Mutations in an antibody Fv modeled against a TonB C-terminal domain

The target was a TonB C-terminal domain-containing protein from Hymenobacter.

Target sequence: MLPRFWQQTDTARRRESHQFYHFINSQLKYPGNTLRAGIDGILYVHLTIAATGAVSQAMIKRRELKAEGGEDSYAEKGYADLDAEVLRVARFLRFQPNGAATDTITIAYRFRMQ

Starting Fv, with heavy (H:) and light (L:) chains each numbered sequentially: VH: QVQLQHSGGGLEQPGGSLRISCAASGFTVSKVAMSWVRQAPGKGLQWVSTISKGRGETHYADSVRGRFTVSRDTSKNMVYLQMNSLRVEDTALYYCVKVLRYFLFWGQGTLVTVSS VL: DIQMTQSPATLSVSPGETVTLSCRASQSLEDDLAWYRHKAGQAPMILVSGAAMRVSGAPARFSGSGYGTEFTLTITSLQSEDFAVYYCLQNNDKQTTFGQGTKVEVK

Backbone model:
């Protein structure tokens, strides 16, 4: 179960956010079509997290992506595959229970080629 | 779709010169970094030279600096490695590599043999 | 210049074993490190980017870790195609540096 790092301050927040993003990076794959298209950047995903810690909703909030140095014919599929991979990982995340309240966060998924 | 076709390899004597080249298709060579990487018989991969995207700044491994020159011709979408003052130690399979950070896209390579 | 040192140089193991390969950089790379598998006669294959992110096509048995100057690649349940040479790699604005390689061979 992942820590709710956004509920921490200072040193604890930094430590727990590093643990979170390390886990995320171990679960993500750089999609082949995305790579061929030269697509990199950041996807921002809005998560709705139940009191149980389950992710009840995940949706892409914002894309800060570019396609450079790649094959343009793969761009449409590359963007679609990237969205799918990010949402795949987001939906199986499990956070520590929080009693009674639904919570929300926006997390950044970074795919670097530059 | 990305293809890197090598040519120009062969046999040379120590002190000789050779130019190897790489024809790129599916992308524009000036929009990415292009590197030469070599592998000598029984050895690991060794970076040789890079020509950066855009302005085309050049960089060289210490072992080839002053002897090798990397260049490109954007109108023909070609990358070249001019190898002067060749040494036996330069014997290797030479790869032209499209570089996107640590993602490398390789051609088939061309063999350069330097022997008396 | 950045220097990359891999250990061990050679690793003799049996199929099904779990192995860990190490890479040390002469200066901090943060997480800008990749792992490649190179089988003779084939182009090198990227396995891990950004120290820990697998690239599509890389089997799940590969996992990377590390930050700064020390990095590892772990191969669980080693398969016959995994007997190869492994390289850590960094690329900055000036050079693409490979480690000297770790040869993983059949015991």
């Amino acid at each position: 179960m992942l820590p709710r790092f956004w509920q921490q301050t200072d040193t604890a927040r930094r430590r727990e956010s590093h643990q979170f993003y390390h886990f995320i990076n171990s679960q993500l794959k750089y999609p082949g079509n995305t790579l061929r298209a030269g697509i990199d950047g950041i996807l921002y995903v809005h998560l709705t997290i139940a009191a149980t810690g389950a992710v009840s909703q995940a949706m892409i909030k914002r894309r800060e992506l570019k396609a450079e140095g790649g094959e343009d014919s793969y761009a449409e599929k590359g963007y679609a595959d990237l969205d799918a991979e990010v949402l795949r990982v987001a939906r199986f995340l499990r956070f520590q229970p929080n009693g009674a309240a639904t919570d929300t966060i926006t997390i950044a998924y970074r795919f670097r080629m530059q | 779709q990305v293809q890197l076709q090598h040519s120009g390899g062969g046999l040379e004597q120590p002190g000789g010169s050779l130019r190897i080249s790489c024809a790129a298709s599916g992308f524009t060579v000036s929009k990415v970094a292009m590197s030469w990487v070599r592998q000598a018989p029984g050895k690991g991969l060794q970076w040789v030279s890079t020509i950066s995207k855009g302005r085309g700044e050049t960089h060289y491994a210490d072992s080839v600096r002053g002897r090798f020159t990397v260049s490109r011709d954007t109108s023909k979408n070609m990358v070249y490695l001019q190898m002067n003052s060749l040494r036996v130690e330069d014997t290797a399979l030479y790869y032209c590599v499209k570089v996107l950070r640590y993602f490398l896209f390789w051609g088939q390579g061309t063999l350069v043999t330097v022997s008396s | 210049d950045i220097q990359m040192t891999q250990s061990p140089a050679t690793l003799s193991v049996s199929p099904g074993e779990t192995v860990t390969l190490s890479c040390r950089a002469s200066q901090s790379l943060e997480d800008d490190l990749a792992w490649y598998r190179h089988k003779a006669g084939q182009a090198p294959m990227i396995l891990v980017s950004g120290a820990a992110m697998r690239v599509s096509g890389a089997p799940a048995r590969f996992s990377g870790s590390g930050y700064g100057t020390e990095f590892t690649l772990t191969i669980t349940s080693l398969q016959s195609e995994d007997f190869a040479v492994y390289y850590c790699l960094q690329n900055n604005d000036k050079q693409t540096t490979f480690g000297q390689g770790t040869k993983v061979e059949v015991k």

All structures and binding effects described here were predicted by computation, and none was measured.

The first variant combined H:V32→L, H:L100→F and L:S56→Y. H:V32 had grazed target G69, H:L100 had rested against M113, and L:S56 had lain on P31 while sharing a backbone hydrogen bond with Y30. The sequence containing these mutations was predicted to bind more loosely than the starting Fv, which remained the parent sequence. No reliable binding pose emerged. Each replacement added bulk, so crowding was a plausible cause, though its location could not be established.

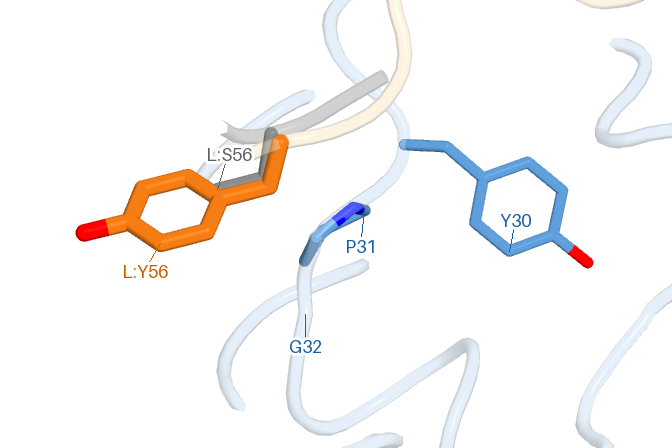
L:S56→Y beside target Y30, P31 and G32, with the old side chain gray, the new one orange and target residues blue. The close-ups each come from a single predicted structure, whose polar contacts are dashed; the text goes by what most predictions agree on, which may be fewer bonds.

The next variant carried H:G26→A, H:L100→G and L:A52→G. H:G26 had made no lasting contact, H:L100 had packed against target M113, and L:A52 had brushed N25 and S26. The predicted affinity trailed that of the parent sequence, which was kept. The Fv found no dependable placement. The new glycines may have removed useful packing and loosened their loops, but the three effects could not be separated.

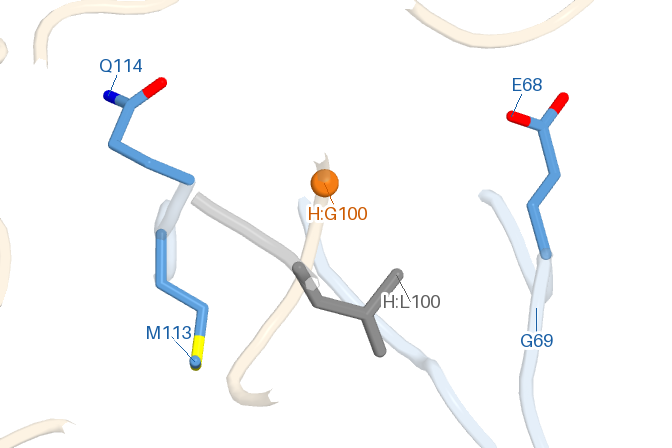
H:L100→G with target E68, G69, M113 and Q114.

L:R54→S changed a CDR-L2 residue whose main chain had hydrogen-bonded to that of target Y30. The change seemed to hurt in the model and was dropped. The resulting pose was uncertain. Serine has the same backbone groups as arginine, so the original contact did not explain the loss.

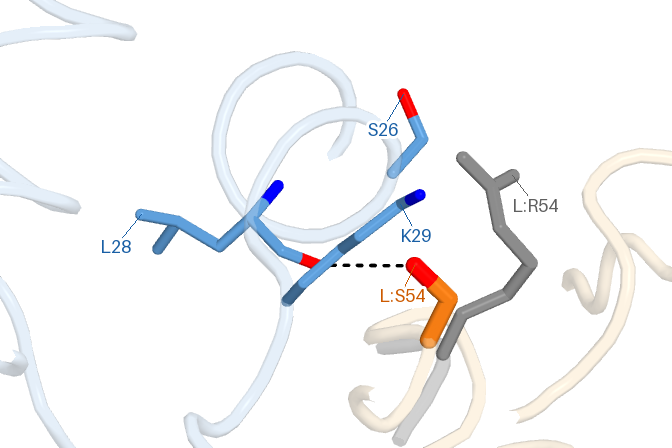
L:R54→S near target S26, L28 and K29.

H:L100→E replaced the CDR-H3 leucine that had lain against target M113. When it was modeled, the complex was destabilized, and leucine stayed. No trustworthy pose was obtained. A carboxylate is costly to bury beside methionine, and it may also have been repelled by nearby target E68.

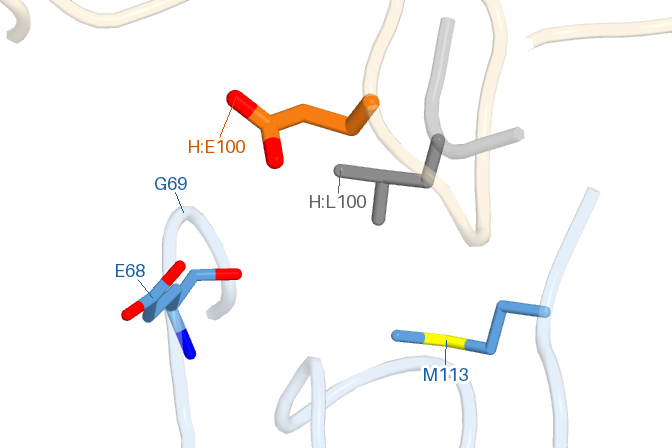
H:L100→E with target E68, G69 and M113.

Another variant joined H:Y102→F, H:F103→T and L:M53→I. H:Y102 had only skimmed target R112, whereas H:F103 had packed against Y30, L35 and M113, and L:M53 had nestled among N25, L28, K29, Y30 and F111. Their predicted effect was to weaken binding, and none was retained. The binding mode was unresolved. Threonine could hardly cover the surface of a phenyl ring, and branched isoleucine might not follow methionine's flexible path, so either could have been responsible.

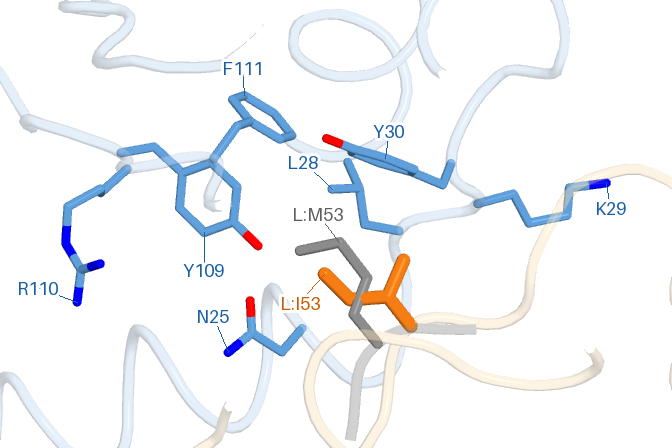
L:M53→I among target N25, L28, K29, Y30 and F111.

H:V32→L, H:L100→I and H:F103→L were then made together. The original residues had respectively brushed target G69, leaned on M113, and bridged Y30, L35 and M113. This sequence was predicted to bind more loosely and was set aside. It gave no convincing pose. Since all three positions stayed hydrophobic, the result suggested that shape also mattered, without showing where.

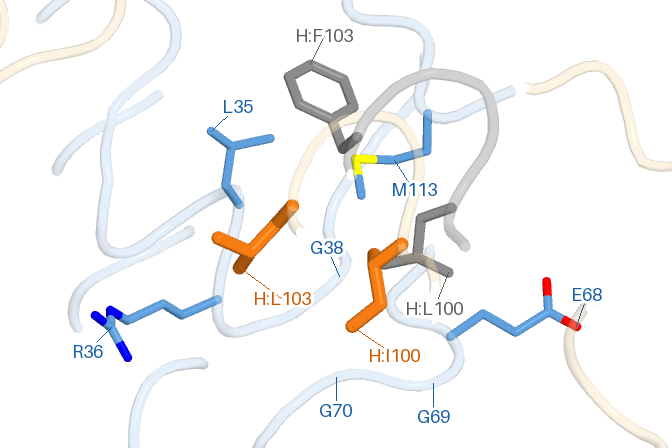
H:L100→I and H:F103→L with target L35, E68, G69 and M113.

L:R54→Y placed an aromatic ring on the residue that had paired its backbone with target Y30. The computed affinity trailed that of the parent sequence, so arginine remained. Again the pose could not be trusted. With both a small and a large replacement disfavored, arginine's charge or its influence on loop shape may have mattered, although the contacts showed neither role.

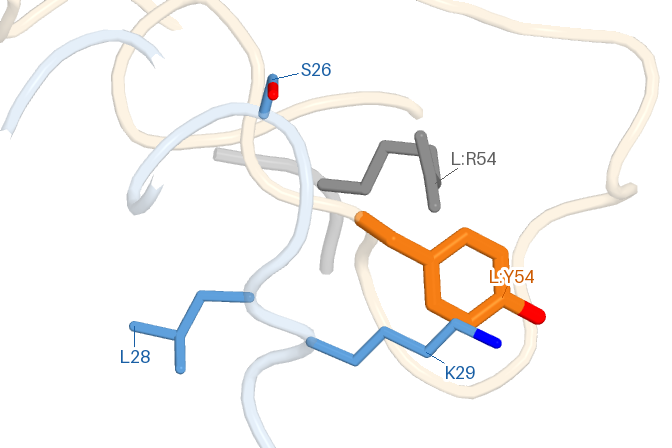
L:R54→Y near target S26, L28 and K29.

H:Y102→L exchanged the tyrosine that had made glancing contact with target R112. The change seemed to help predicted binding, and this variant became the parent sequence. Leucine made no persistent contact with the target, so the gain had no direct explanation at the interface. A smaller side chain may have let CDR-H3 settle more favorably around its neighbors H:R101 and H:F103.

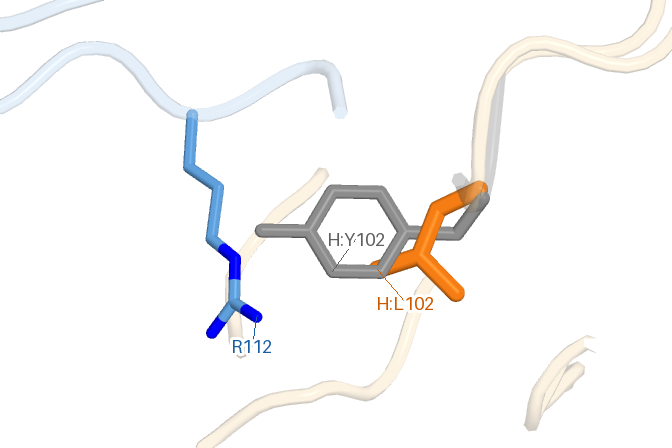
H:Y102→L near target R112.

L:S56→V altered the serine that had lain against target P31 and formed a main-chain hydrogen bond with Y30. When it was modeled, the complex was strongly destabilized, and the mutation was discarded. No credible pose remained. Valine branches close to the backbone and restricts its conformation, which probably suited this close approach of the two main chains poorly.

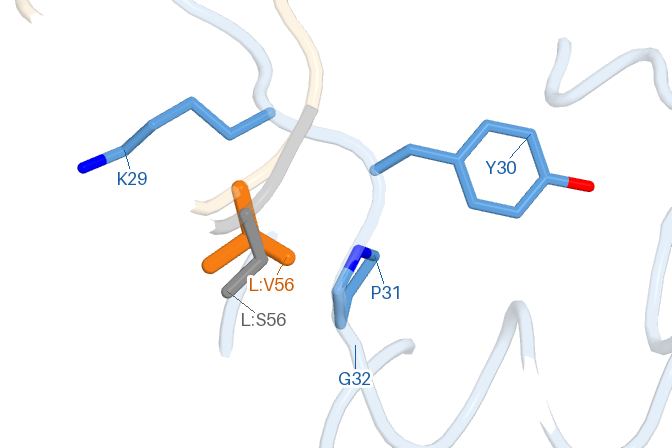
L:S56→V with target K29, Y30, P31 and G32.

L:D32→G was paired with L:A52→V. The aspartate had lightly touched target R112, and the alanine had done the same at N25 and S26. The pair's predicted effect was to weaken binding, leaving the parent sequence in place. L:V52 packed against N25, but L:G32 merely grazed Q114, and H:R101 lost its packing on R112. Removing a negative charge near these two arginines may have outweighed any benefit from valine.

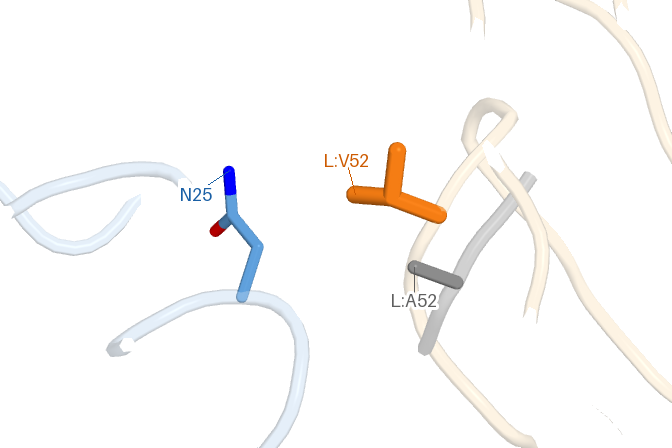
L:A52→V beside target N25.

The following variant contained H:G26→V, H:V99→T and L:S56→G. H:G26 had by now come within grazing distance of target E71, H:V99 had no regular contact, and L:S56 still met Y30 and P31. This sequence was predicted to bind more tightly and became the parent sequence. H:V26 packed against E71, while H:T99 formed no stable contact. L:G56 gave up the packing on P31 but kept the backbone bond to Y30, and neighboring L:V55 gained packing against Y30 and L35. Glycine may have let the loop sit closer, consistent with valine's poor showing at that position, but no mutation could be credited alone.

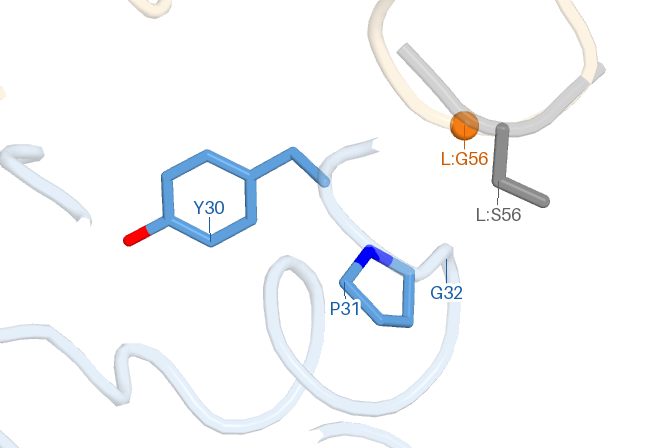
L:S56→G beside target Y30, P31 and G32.

H:F27→L, H:F103→Y and L:M53→Q came next. H:F27 had skirted target G69 and G70, H:F103 had packed against Y30, L35 and M113, and L:M53 had contacted L28, K29, Y30 and F111. The predicted affinity fell far below that of the parent sequence, and all three were rejected. The complex had no well-defined pose. A hydroxyl and an amide introduced at largely nonpolar contacts may have lacked hydrogen-bond partners, although H:F27→L could also have disturbed CDR-H1.

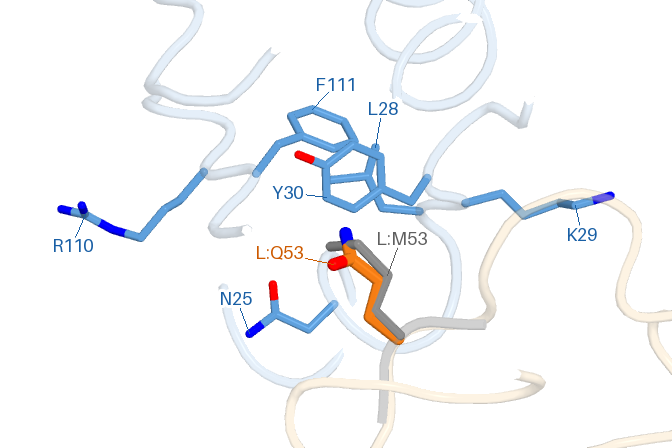
L:M53→Q among target L28, K29, Y30 and F111.

H:L100→Q was combined with L:A52→V. The leucine had been resting on target M113 and Q114, while the alanine had only brushed N25 and S26. The changes seemed to help in the model, and both entered the parent sequence. H:Q100 hydrogen-bonded to the backbone of E68 and packed against G69 and M113, and L:V52 packed against N25 and S26. Elsewhere, H:F105 gained contact with M113, and L:M53 regained N25. Unlike glutamate, glutamine could donate a hydrogen bond without bringing negative charge near E68, while valine plausibly filled space along the target helix. Their separate contributions remained unknown.

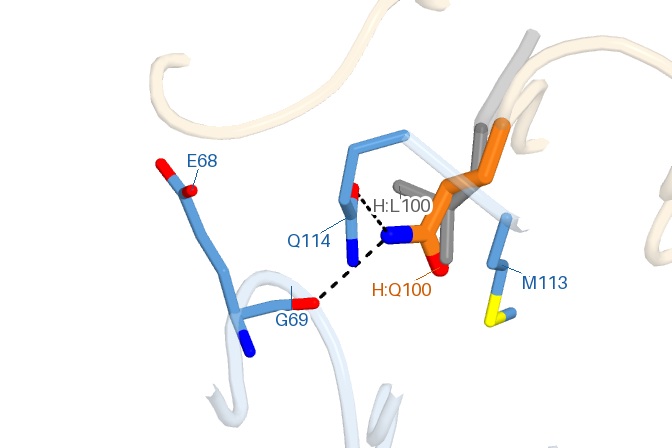
H:L100→Q with target E68, G69, M113 and Q114.

H:Q100→I then removed the amide that had bonded to the backbone of target E68 from a position also touching G69 and M113. When it was modeled, the stability of the complex was essentially unaffected, and glutamine was kept. Isoleucine packed against G69, M113 and Q114, and H:R101 gained a hydrogen bond to the backbone of M113. These contacts apparently compensated, suggesting that glutamine's hydrogen bond was not essential.

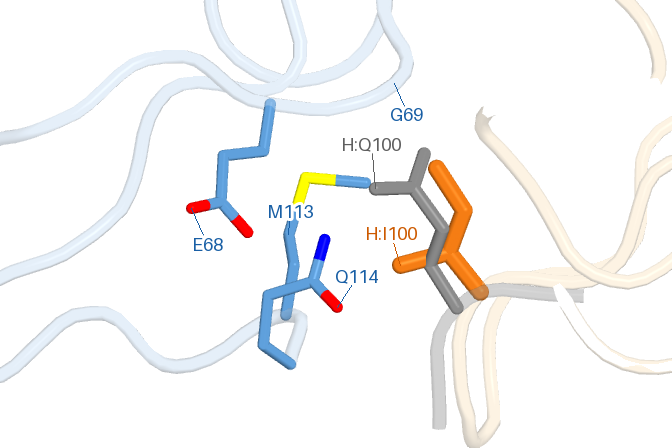
H:Q100→I with target E68, G69, M113 and Q114.

A further variant paired H:V32→I with H:K53→Q. The valine had packed against target G69, and the lysine had formed a salt bridge with E68. Their predicted effect was to weaken binding, so neither was carried forward. H:I32 preserved the G69 contact, but H:Q53 no longer engaged the target, and H:Q100 lost its packing on G69. The missing charge pair was the likeliest cause, though the larger isoleucine may have contributed.

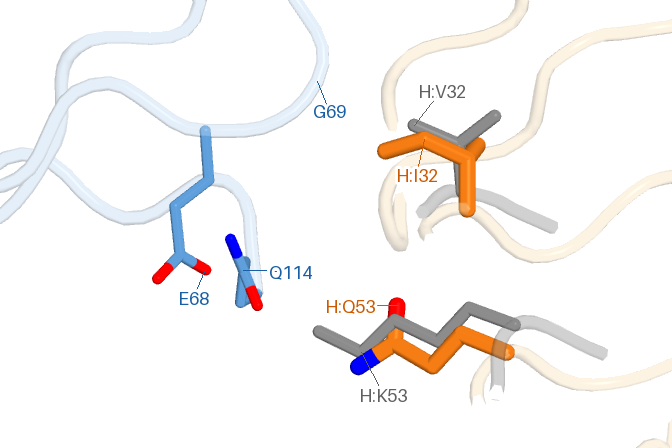
H:V32→I and H:K53→Q with target E68, G69 and Q114.

The best design overall carried H:G26→V, H:V99→T, H:L100→Q, H:Y102→L, L:A52→V and L:S56→G. It had a confidently modeled interface and was predicted to bind far better than the starting Fv.

Final sequence: VH: QVQLQHSGGGLEQPGGSLRISCAASVFTVSKVAMSWVRQAPGKGLQWVSTISKGRGETHYADSVRGRFTVSRDTSKNMVYLQMNSLRVEDTALYYCVKTQRLFLFWGQGTLVTVSS VL: DIQMTQSPATLSVSPGETVTLSCRASQSLEDDLAWYRHKAGQAPMILVSGAVMRVGGAPARFSGSGYGTEFTLTITSLQSEDFAVYYCLQNNDKQTTFGQGTKVEVK

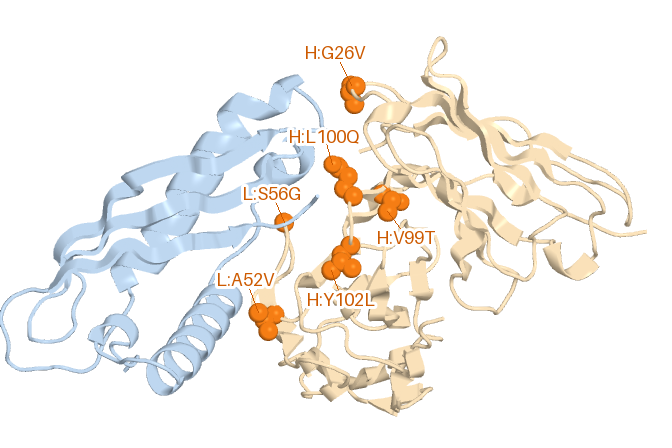
The final complex, with the target pale blue, the Fv pale orange and the side chains that differ from the start as orange spheres.

The predictions favored a binder that combined nonpolar packing with close backbone pairing. H:F103 covered target Y30, L35 and M113, supported by L:V55 and H:F105, while flexible L:M53 lay among N25, L28, K29, Y30 and F111. Every variant that replaced H:F103 or L:M53 fared worse in the models, though always with other mutations present. L:R54 and L:G56 bonded to the main chain of Y30. Arginine was preferred over serine or tyrosine at L:54, and L:56 suited glycine or serine, with valine strongly disfavored.

Along the target's E68 to E71 loop, the predictions favored a positive charge at H:53 opposite E68, with H:K98 bonding to the backbone of G69 and H:V32 packing against that glycine. H:100 accepted an uncharged side chain of moderate size, glutamine or isoleucine, but disfavored glutamate. At the margins, valines at H:26 and L:52 added packing in improved combinations, leucine was preferred to tyrosine at H:102, and the aspartate at L:32 appeared worth keeping. Overall, the models argued against bulk beside the backbone pairing, new polar groups in the hydrophobic contacts, and loss of the charge pair with E68.